# A helical minibinder against ribonuclease P protein

The starting design is a 73-residue, three-helix minibinder that lays its first helix across the ribonuclease P protein component from Bacteroidota. All structures and binding outcomes here are computer predictions, not measurements.

Target sequence: MQNREPLSERKTFRRHERLKSRSQIQSLFLQNRSIRSYPFKLVWTVVESTGPFLVKAGFTVSKRSFKSAVDRNLVKRRMRECFRLNKQMIYQPLNDKPFQLNFMIVYMGDELLDFKQSEAILKQLFARLTHKLEEL

Starting binder: MSEEEAEEYKAELLDQFFSLLWAAEYLQEEGYTEYAESIAGLNIAIDNVLAAEPEQYDAAHETLLKFRPAVLN

Here is the predicted structure of the unmutated complex.
Amino acid sequence: MQNREPLSERKTFRRHERLKSRSQIQSLFLQNRSIRSYPFKLVWTVVESTGPFLVKAGFTVSKRSFKSAVDRNLVKRRMRECFRLNKQMIYQPLNDKPFQLNFMIVYMGDELLDFKQSEAILKQLFARLTHKLEEL
Amino acid sequence: MSEEEAEEYKAELLDQFFSLLWAAEYLQEEGYTEYAESIAGLNIAIDNVLAAEPEQYDAAHETLLKFRPAVLN
Repeated sequence: MQNREPLSERKTFRRHERLKSRSQIQSLFLQNRSIRSYPFKLVWTVVESTGPFLVKAGFTVSKRSFKSAVDRNLVKRRMRECFRLNKQMIYQPLNDKPFQLNFMIVYMGDELLDFKQSEAILKQLFARLTHKLEEL
Repeated sequence: MSEEEAEEYKAELLDQFFSLLWAAEYLQEEGYTEYAESIAGLNIAIDNVLAAEPEQYDAAHETLLKFRPAVLN
């Protein structure tokens, strides 16, 4: 019996999970679906699934709020790590549905947060997103 | 336009400004440089409306309308 975990259960952030298509990115800023908990904003939409990939995720830090490129990259890595460790919360409601979730998390703060504080807030955002996905 | 309508309009523009700001930053990082620059140009137009006095809203908004369809479609 093969012991390899499904994509939804692996604690990685995969290349095919990255939000890279212009049209997918455009769909997010043309939609008014967001969930906020300062300093994070999560924007999202769902589209009809056309392949095996259920999630496209992007992570960015507002340059307006952050001076240091090194610190912005650190914050982005921390957001990606939080998704990587908690992505089962997002994949679970999608397993039985014909949707692909596209989302972006934007860090709007101007200071580095403790990783534990960041993860706590992001898990709340993921839980609120999961609830909205279950209503589809 | 009434004072309330102007404030609601400014609030909507401010939300759009920040949405397009992060979109342009992310699109630039993903290599969509020309599109990101177009969105940045739209945000300059939005910022001009946000900074305008009420007497200037019509003229500033007219400039914004020239950019919006080309960038968002």

From helix 1, binder W22 and Y26 reach a hydrophobic patch that includes target I25, F29, M104 and V106. On either side, binder D15 pairs with target R36, and binder E29 with target K76. The following loop and the other helices add contacts around target R22, Q26 and L30.

Each candidate is made from, and compared with, the best design so far, called the incumbent.

## Helix 1 and its flanking contacts

L21->K + E25->K + L72->N is predicted to be severely damaging. In the incumbent, L21 lies against target R64, E25 hydrogen-bonds to the backbone of target K63, and L72 meets target Q26 and L30. The candidate cannot be placed reliably. Two new lysines facing a basic loop suggest repulsion, though no change is isolated.

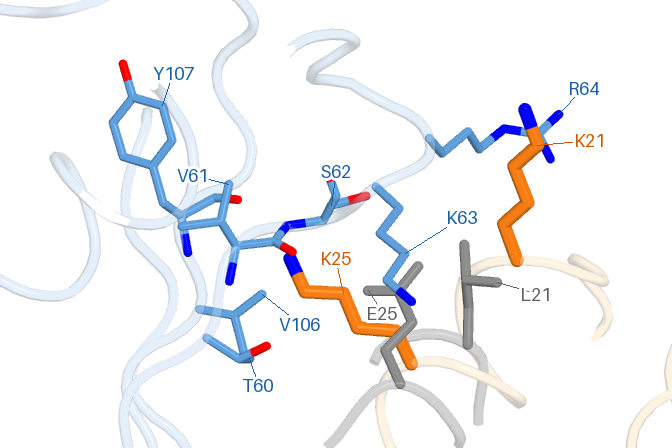
E25->K and L21->K are overlaid on the earlier pose near target S62, K63 and R64, with old side chains gray, new ones orange and target residues blue. Here and below, any dashes link polar atoms that lie close in one sampled model; the text follows the consensus of the predictions, so the two can differ.

With E25->W + Y26->N + L27->T, computed binding goes down sharply, and no dependable pose emerges. Binder Y26 normally hydrogen-bonds to the backbone of target L19 and, like L27, covers target I25. Smaller polar replacements would plausibly leave that hydrophobic surface exposed.

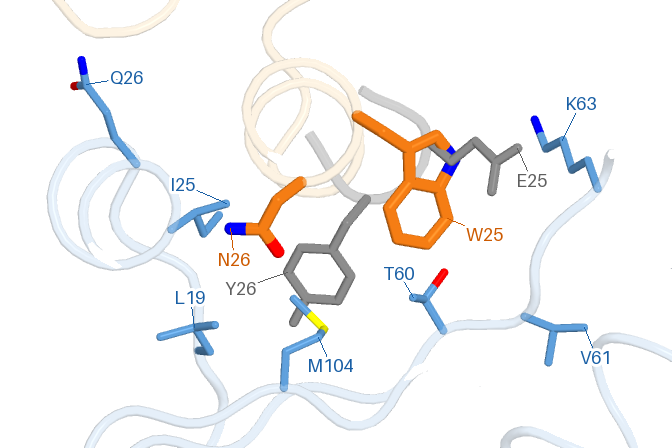
Y26->N and E25->W are overlaid on the earlier pose near target L19, I25, K63 and M104.

D15->Y + Y35->A + L72->K is predicted to destabilize the complex greatly. The changes span all three helices, removing the acid that pairs with target R36, the hydroxyl that bonds to target Q26 and the leucine against target L30. The new arrangement is too uncertain to show which loss matters.

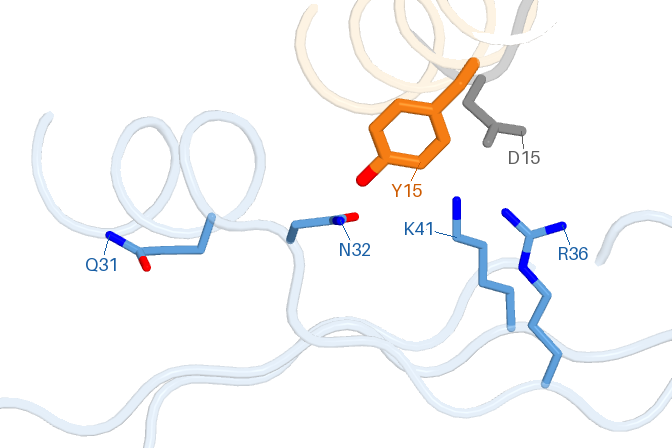
D15->Y is overlaid on the earlier pose near target N32, R36 and K41.

## The surface around target R22

Predicted binding is greatly improved by Y32->W + T63->I, which becomes the incumbent. In the binder's loop, W32 rests on target R22 but gives up tyrosine's backbone hydrogen bonds to target K20 and R22. Position 63, in helix 3, has no lasting target contact before or after. Elsewhere, binder F18, L27 and E29 gain contacts with target R64, R22 and T60 respectively, while packing on target F29 thins. These shifts do not clearly explain the gain.

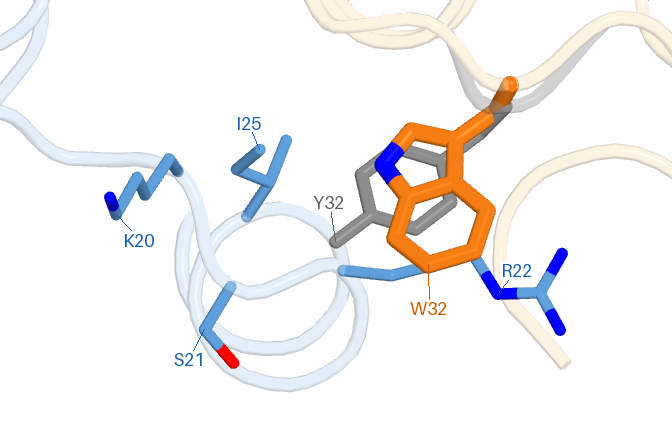
Y32->W is shown beside target K20, S21 and R22.

The modelled interface deteriorates badly with L27->K + D47->R. Binder K27 still touches target I25 but brings a positive charge close to target R22. In helix 2, R47 forfeits aspartate's salt bridge to target R64. Both changes probably suit these basic surroundings poorly.

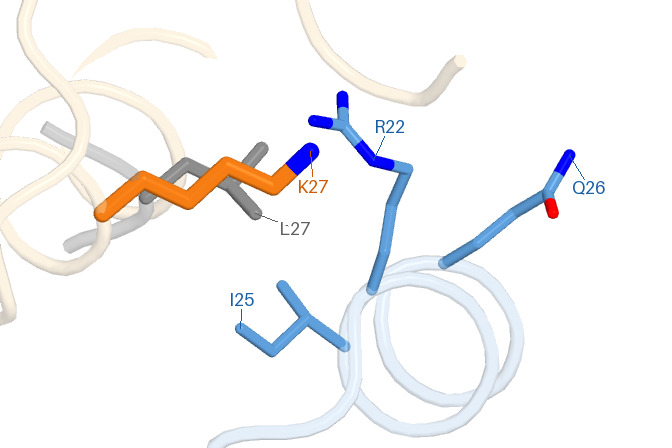
L27->K is shown with target R22, I25 and Q26.

Q28->E + W32->Y + Q56->E strongly reduces predicted binding and leaves the pose unresolved. Beforehand, Q28 only grazes target K63, W32 leans on target R22, and Q56 in helix 3 has no regular target partner. Such sparse contacts do not account for the loss.

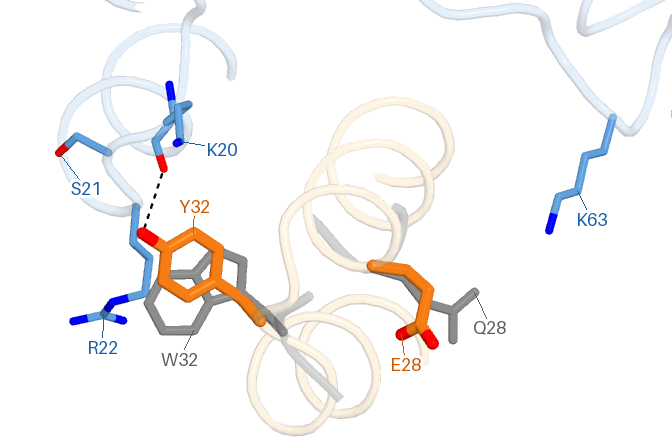
W32->Y and Q28->E appear with target K20, R22 and K63.

## The target's K63 and R64 loop

For E25->I + N43->F + D47->F, computed binding falls steeply. The incumbent's E25 lies against target K63, while N43 and D47 hold target R64 through hydrogen bonds and a salt bridge. No trustworthy pose remains, perhaps because hydrophobic side chains cannot supply those polar interactions.

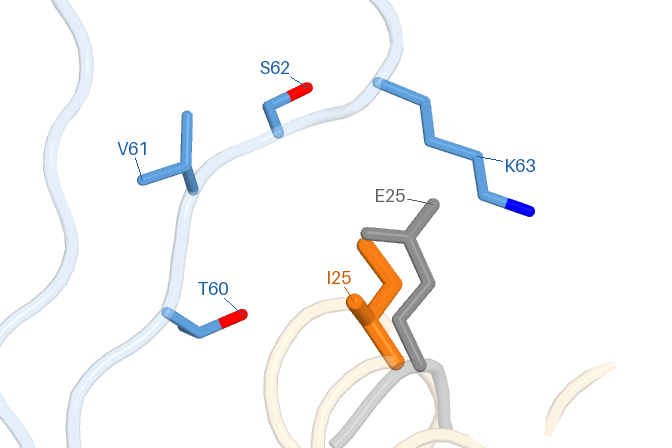
E25->I is shown beside target T60, S62 and K63.

E25->Y + N43->D + I46->E is also predicted to be very damaging. Binder Y25 stays against target K63, and both new acids form salt bridges with target R64. However, binder F18 loses that arginine, and W22 loses target K41 and M108. Extra charge pairs apparently need not compensate for disturbed packing.

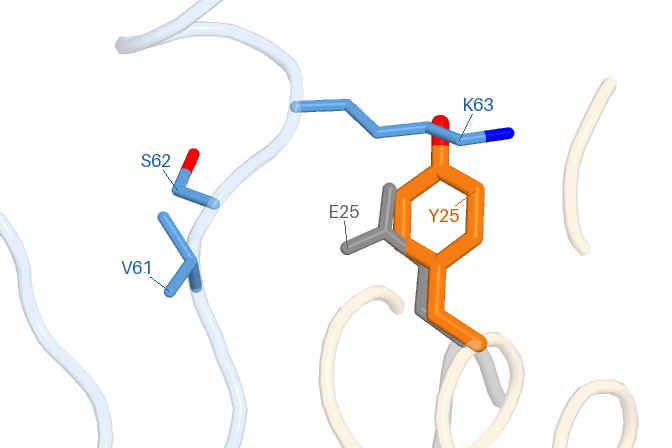
E25->Y is shown with target V61, S62 and K63.

With D15->Y + A23->I + N43->D, predicted binding is reduced. Binder Y15 trades salt bridges to target R36 and K41 for packing and a hydrogen bond to target N32. Binder I23 meets target I25, where alanine met target F29, and D43 adds a salt bridge to target R64. The lost charge pairs at position 15 may contribute, as may the extra bulk at 23.

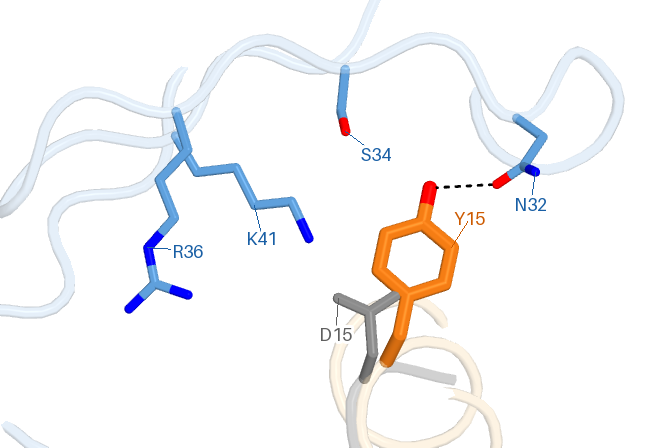
D15->Y appears among target N32, R36 and K41.

## Contacts with target R22 and R64

F18->S + L27->M + W32->Q is predicted to destabilize the complex. Serine lacks phenylalanine's contact with target R64, although M27 and Q32 both stay on target R22 and M27 also reaches target Q26. Binder E29 loses its hydrogen bond to target T60. No single cause stands out.

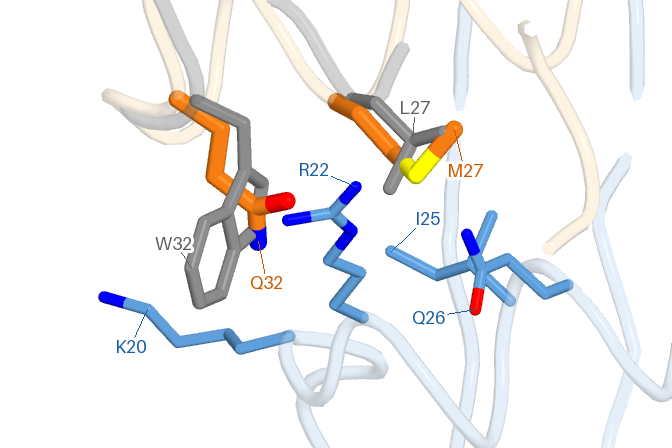
L27->M and W32->Q are shown with target R22, I25 and Q26.

L50->E + Q56->E leaves predicted binding essentially unchanged, so the incumbent stays. In helix 2, E50 turns a glancing contact with target R64 into a salt bridge, while position 56 still has no steady target partner. An exposed charge pair may gain little over the same charges surrounded by water.

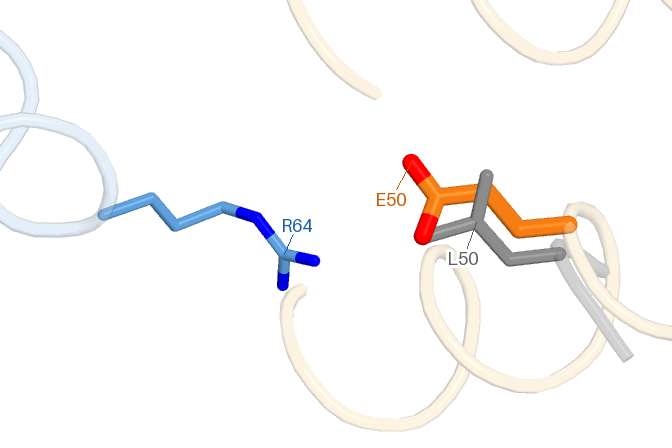
L50->E is shown beside target R64.

Computed binding goes up with F18->N + W32->Y + L50->E, and all three changes are carried forward. Binder N18 largely lets go of target R64, while E50 forms a salt bridge with it. The restored Y32 again hydrogen-bonds to the backbone of target K20 and R22. Since E50 has appeared in a neutral candidate and W32->Y in a damaging one, the benefit may depend on the combination.

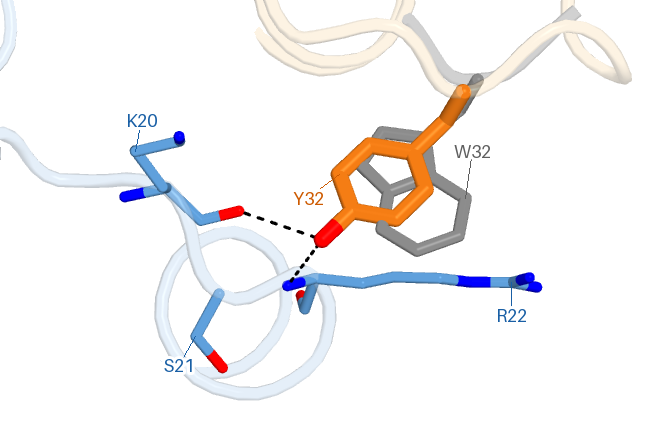
W32->Y is shown with target K20, S21 and R22.

## The acidic rim and aromatic centre

The modelled interface deteriorates with E34->Y + R68->N. The binder's loop loses its salt bridge to target R22, and Y34 finds no lasting replacement. Position 68 only brushes target L30 either way. Binder E30 also loses target R18, and Y35 its bond to target Q26, so a weakened polar network may outweigh new packing by binder V71.

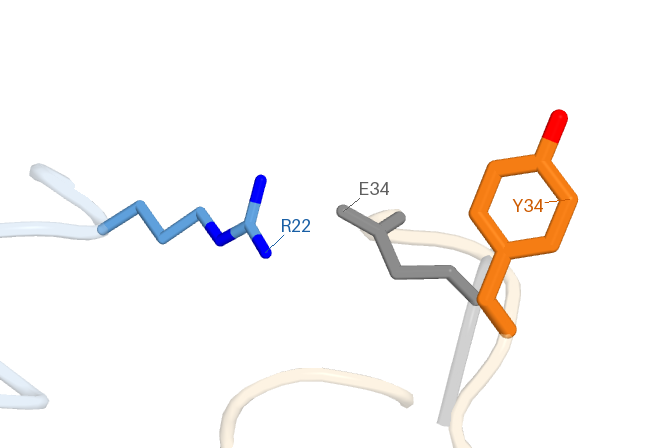
E34->Y is shown beside target R22.

E25->I + Y35->E + V71->I greatly reduces predicted binding. Binder I25 leaves target K63 and scarcely reaches target T60. Binder E35 pairs with target R22 but sacrifices tyrosine's packing there and its hydrogen bond to target Q26. Binder I71 touches that glutamine without valine's backbone bond, and L72 loses target Q26 and F29. Again, a new salt bridge seems insufficient compensation.

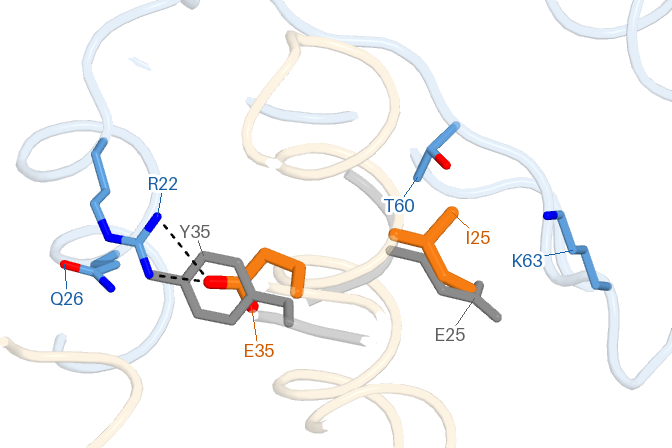
Y35->E and E25->I appear with target R22, Q26, T60 and K63.

L21->S + E29->K + E34->V is predicted to be highly damaging. Serine drops leucine's contact with target R64, and the other changes erase salt bridges to target K76 and R22. Position 29 now carries a positive charge near a target lysine, which is plausibly unfavorable.

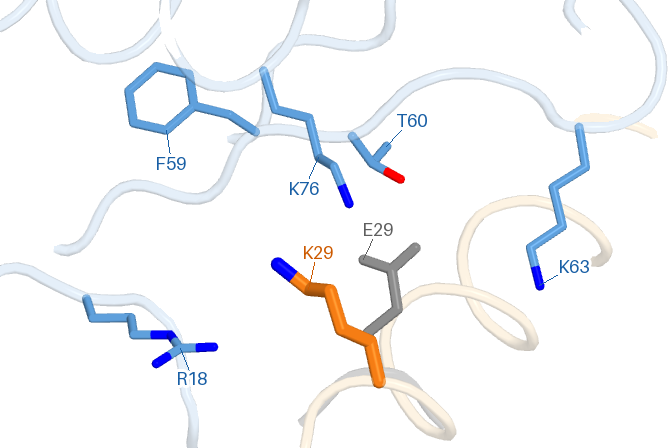
E29->K is shown among target R18, F59, T60 and K76.

L21->S + E30->M is predicted to be tolerated, though without a gain, so it is not kept. Binder S21 again loses target R64, and M30 exchanges a salt bridge with target R18 for packing on target K20. This suggests that the previous candidate suffers mainly from its changes at 29 or 34.

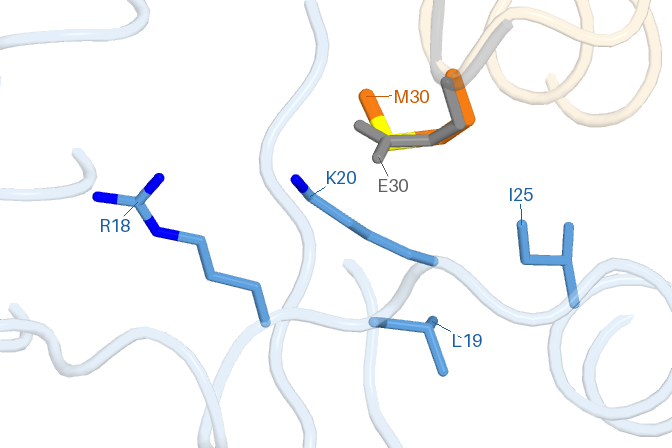
E30->M is shown with target R18, L19 and K20.

Computed binding drops heavily with W22->V + Y26->I + L27->D. Binder V22 keeps target F29 and V106 but no longer spans target K41, S62 and M108. Binder I26 loses target G58 and M104, along with the backbone bond to target L19. Although D27 pairs with target R22, binder E29 and E30 lose their salt bridges. The smaller side chains probably cannot fill the space the rings occupy.

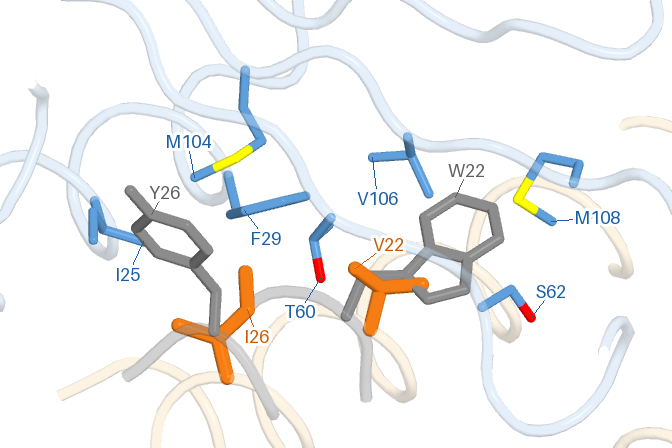
Y26->I and W22->V appear with target I25, F29, M104, V106 and M108.

## The whole interface

The best design carries F18->N + L50->E + T63->I, with position 32 back at its original tyrosine. Its predicted binding is greatly improved over the start, and its interface is modelled with confidence.

Final binder: MSEEEAEEYKAELLDQFNSLLWAAEYLQEEGYTEYAESIAGLNIAIDNVEAAEPEQYDAAHEILLKFRPAVLN

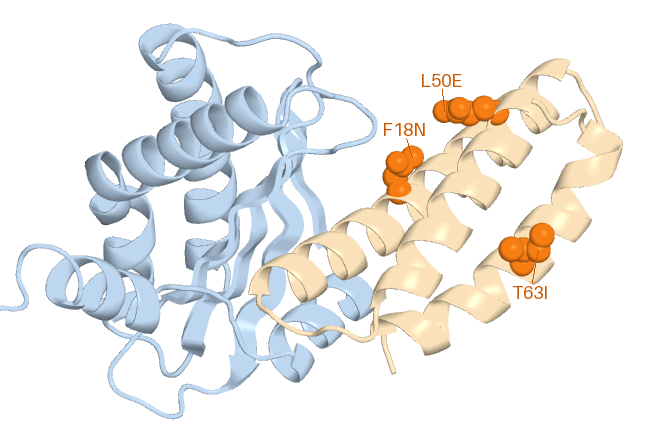
The final complex shows the target in pale blue and the binder in pale orange, with side chains that differ from the start as orange spheres.

The predictions favor an aromatic centre with an acidic rim, although changes always come in groups, so each position's role is an inference. Binder W22 and Y26 supply large rings for the patch around target I25, F29, M104 and V106, supported by a small A23 and hydrophobic L27 and L72. Binder Y32 and Y35 combine packing with hydrogen bonds around target R22, though tryptophan also serves at 32.

At the rim, the favored acids are D15 for target R36 and K41, E29 for target K76, E34 for target R22, and D47, joined by E50, for target R64. Binder E25 is worth keeping against target K63, since every candidate replacing it has much lower predicted binding. Binder L21 and E30 appear more forgiving.

The predictions argue against placing positive charges beside the target's basic residues, shrinking the central rings, or buying a new salt bridge at the expense of established packing and hydrogen bonds together.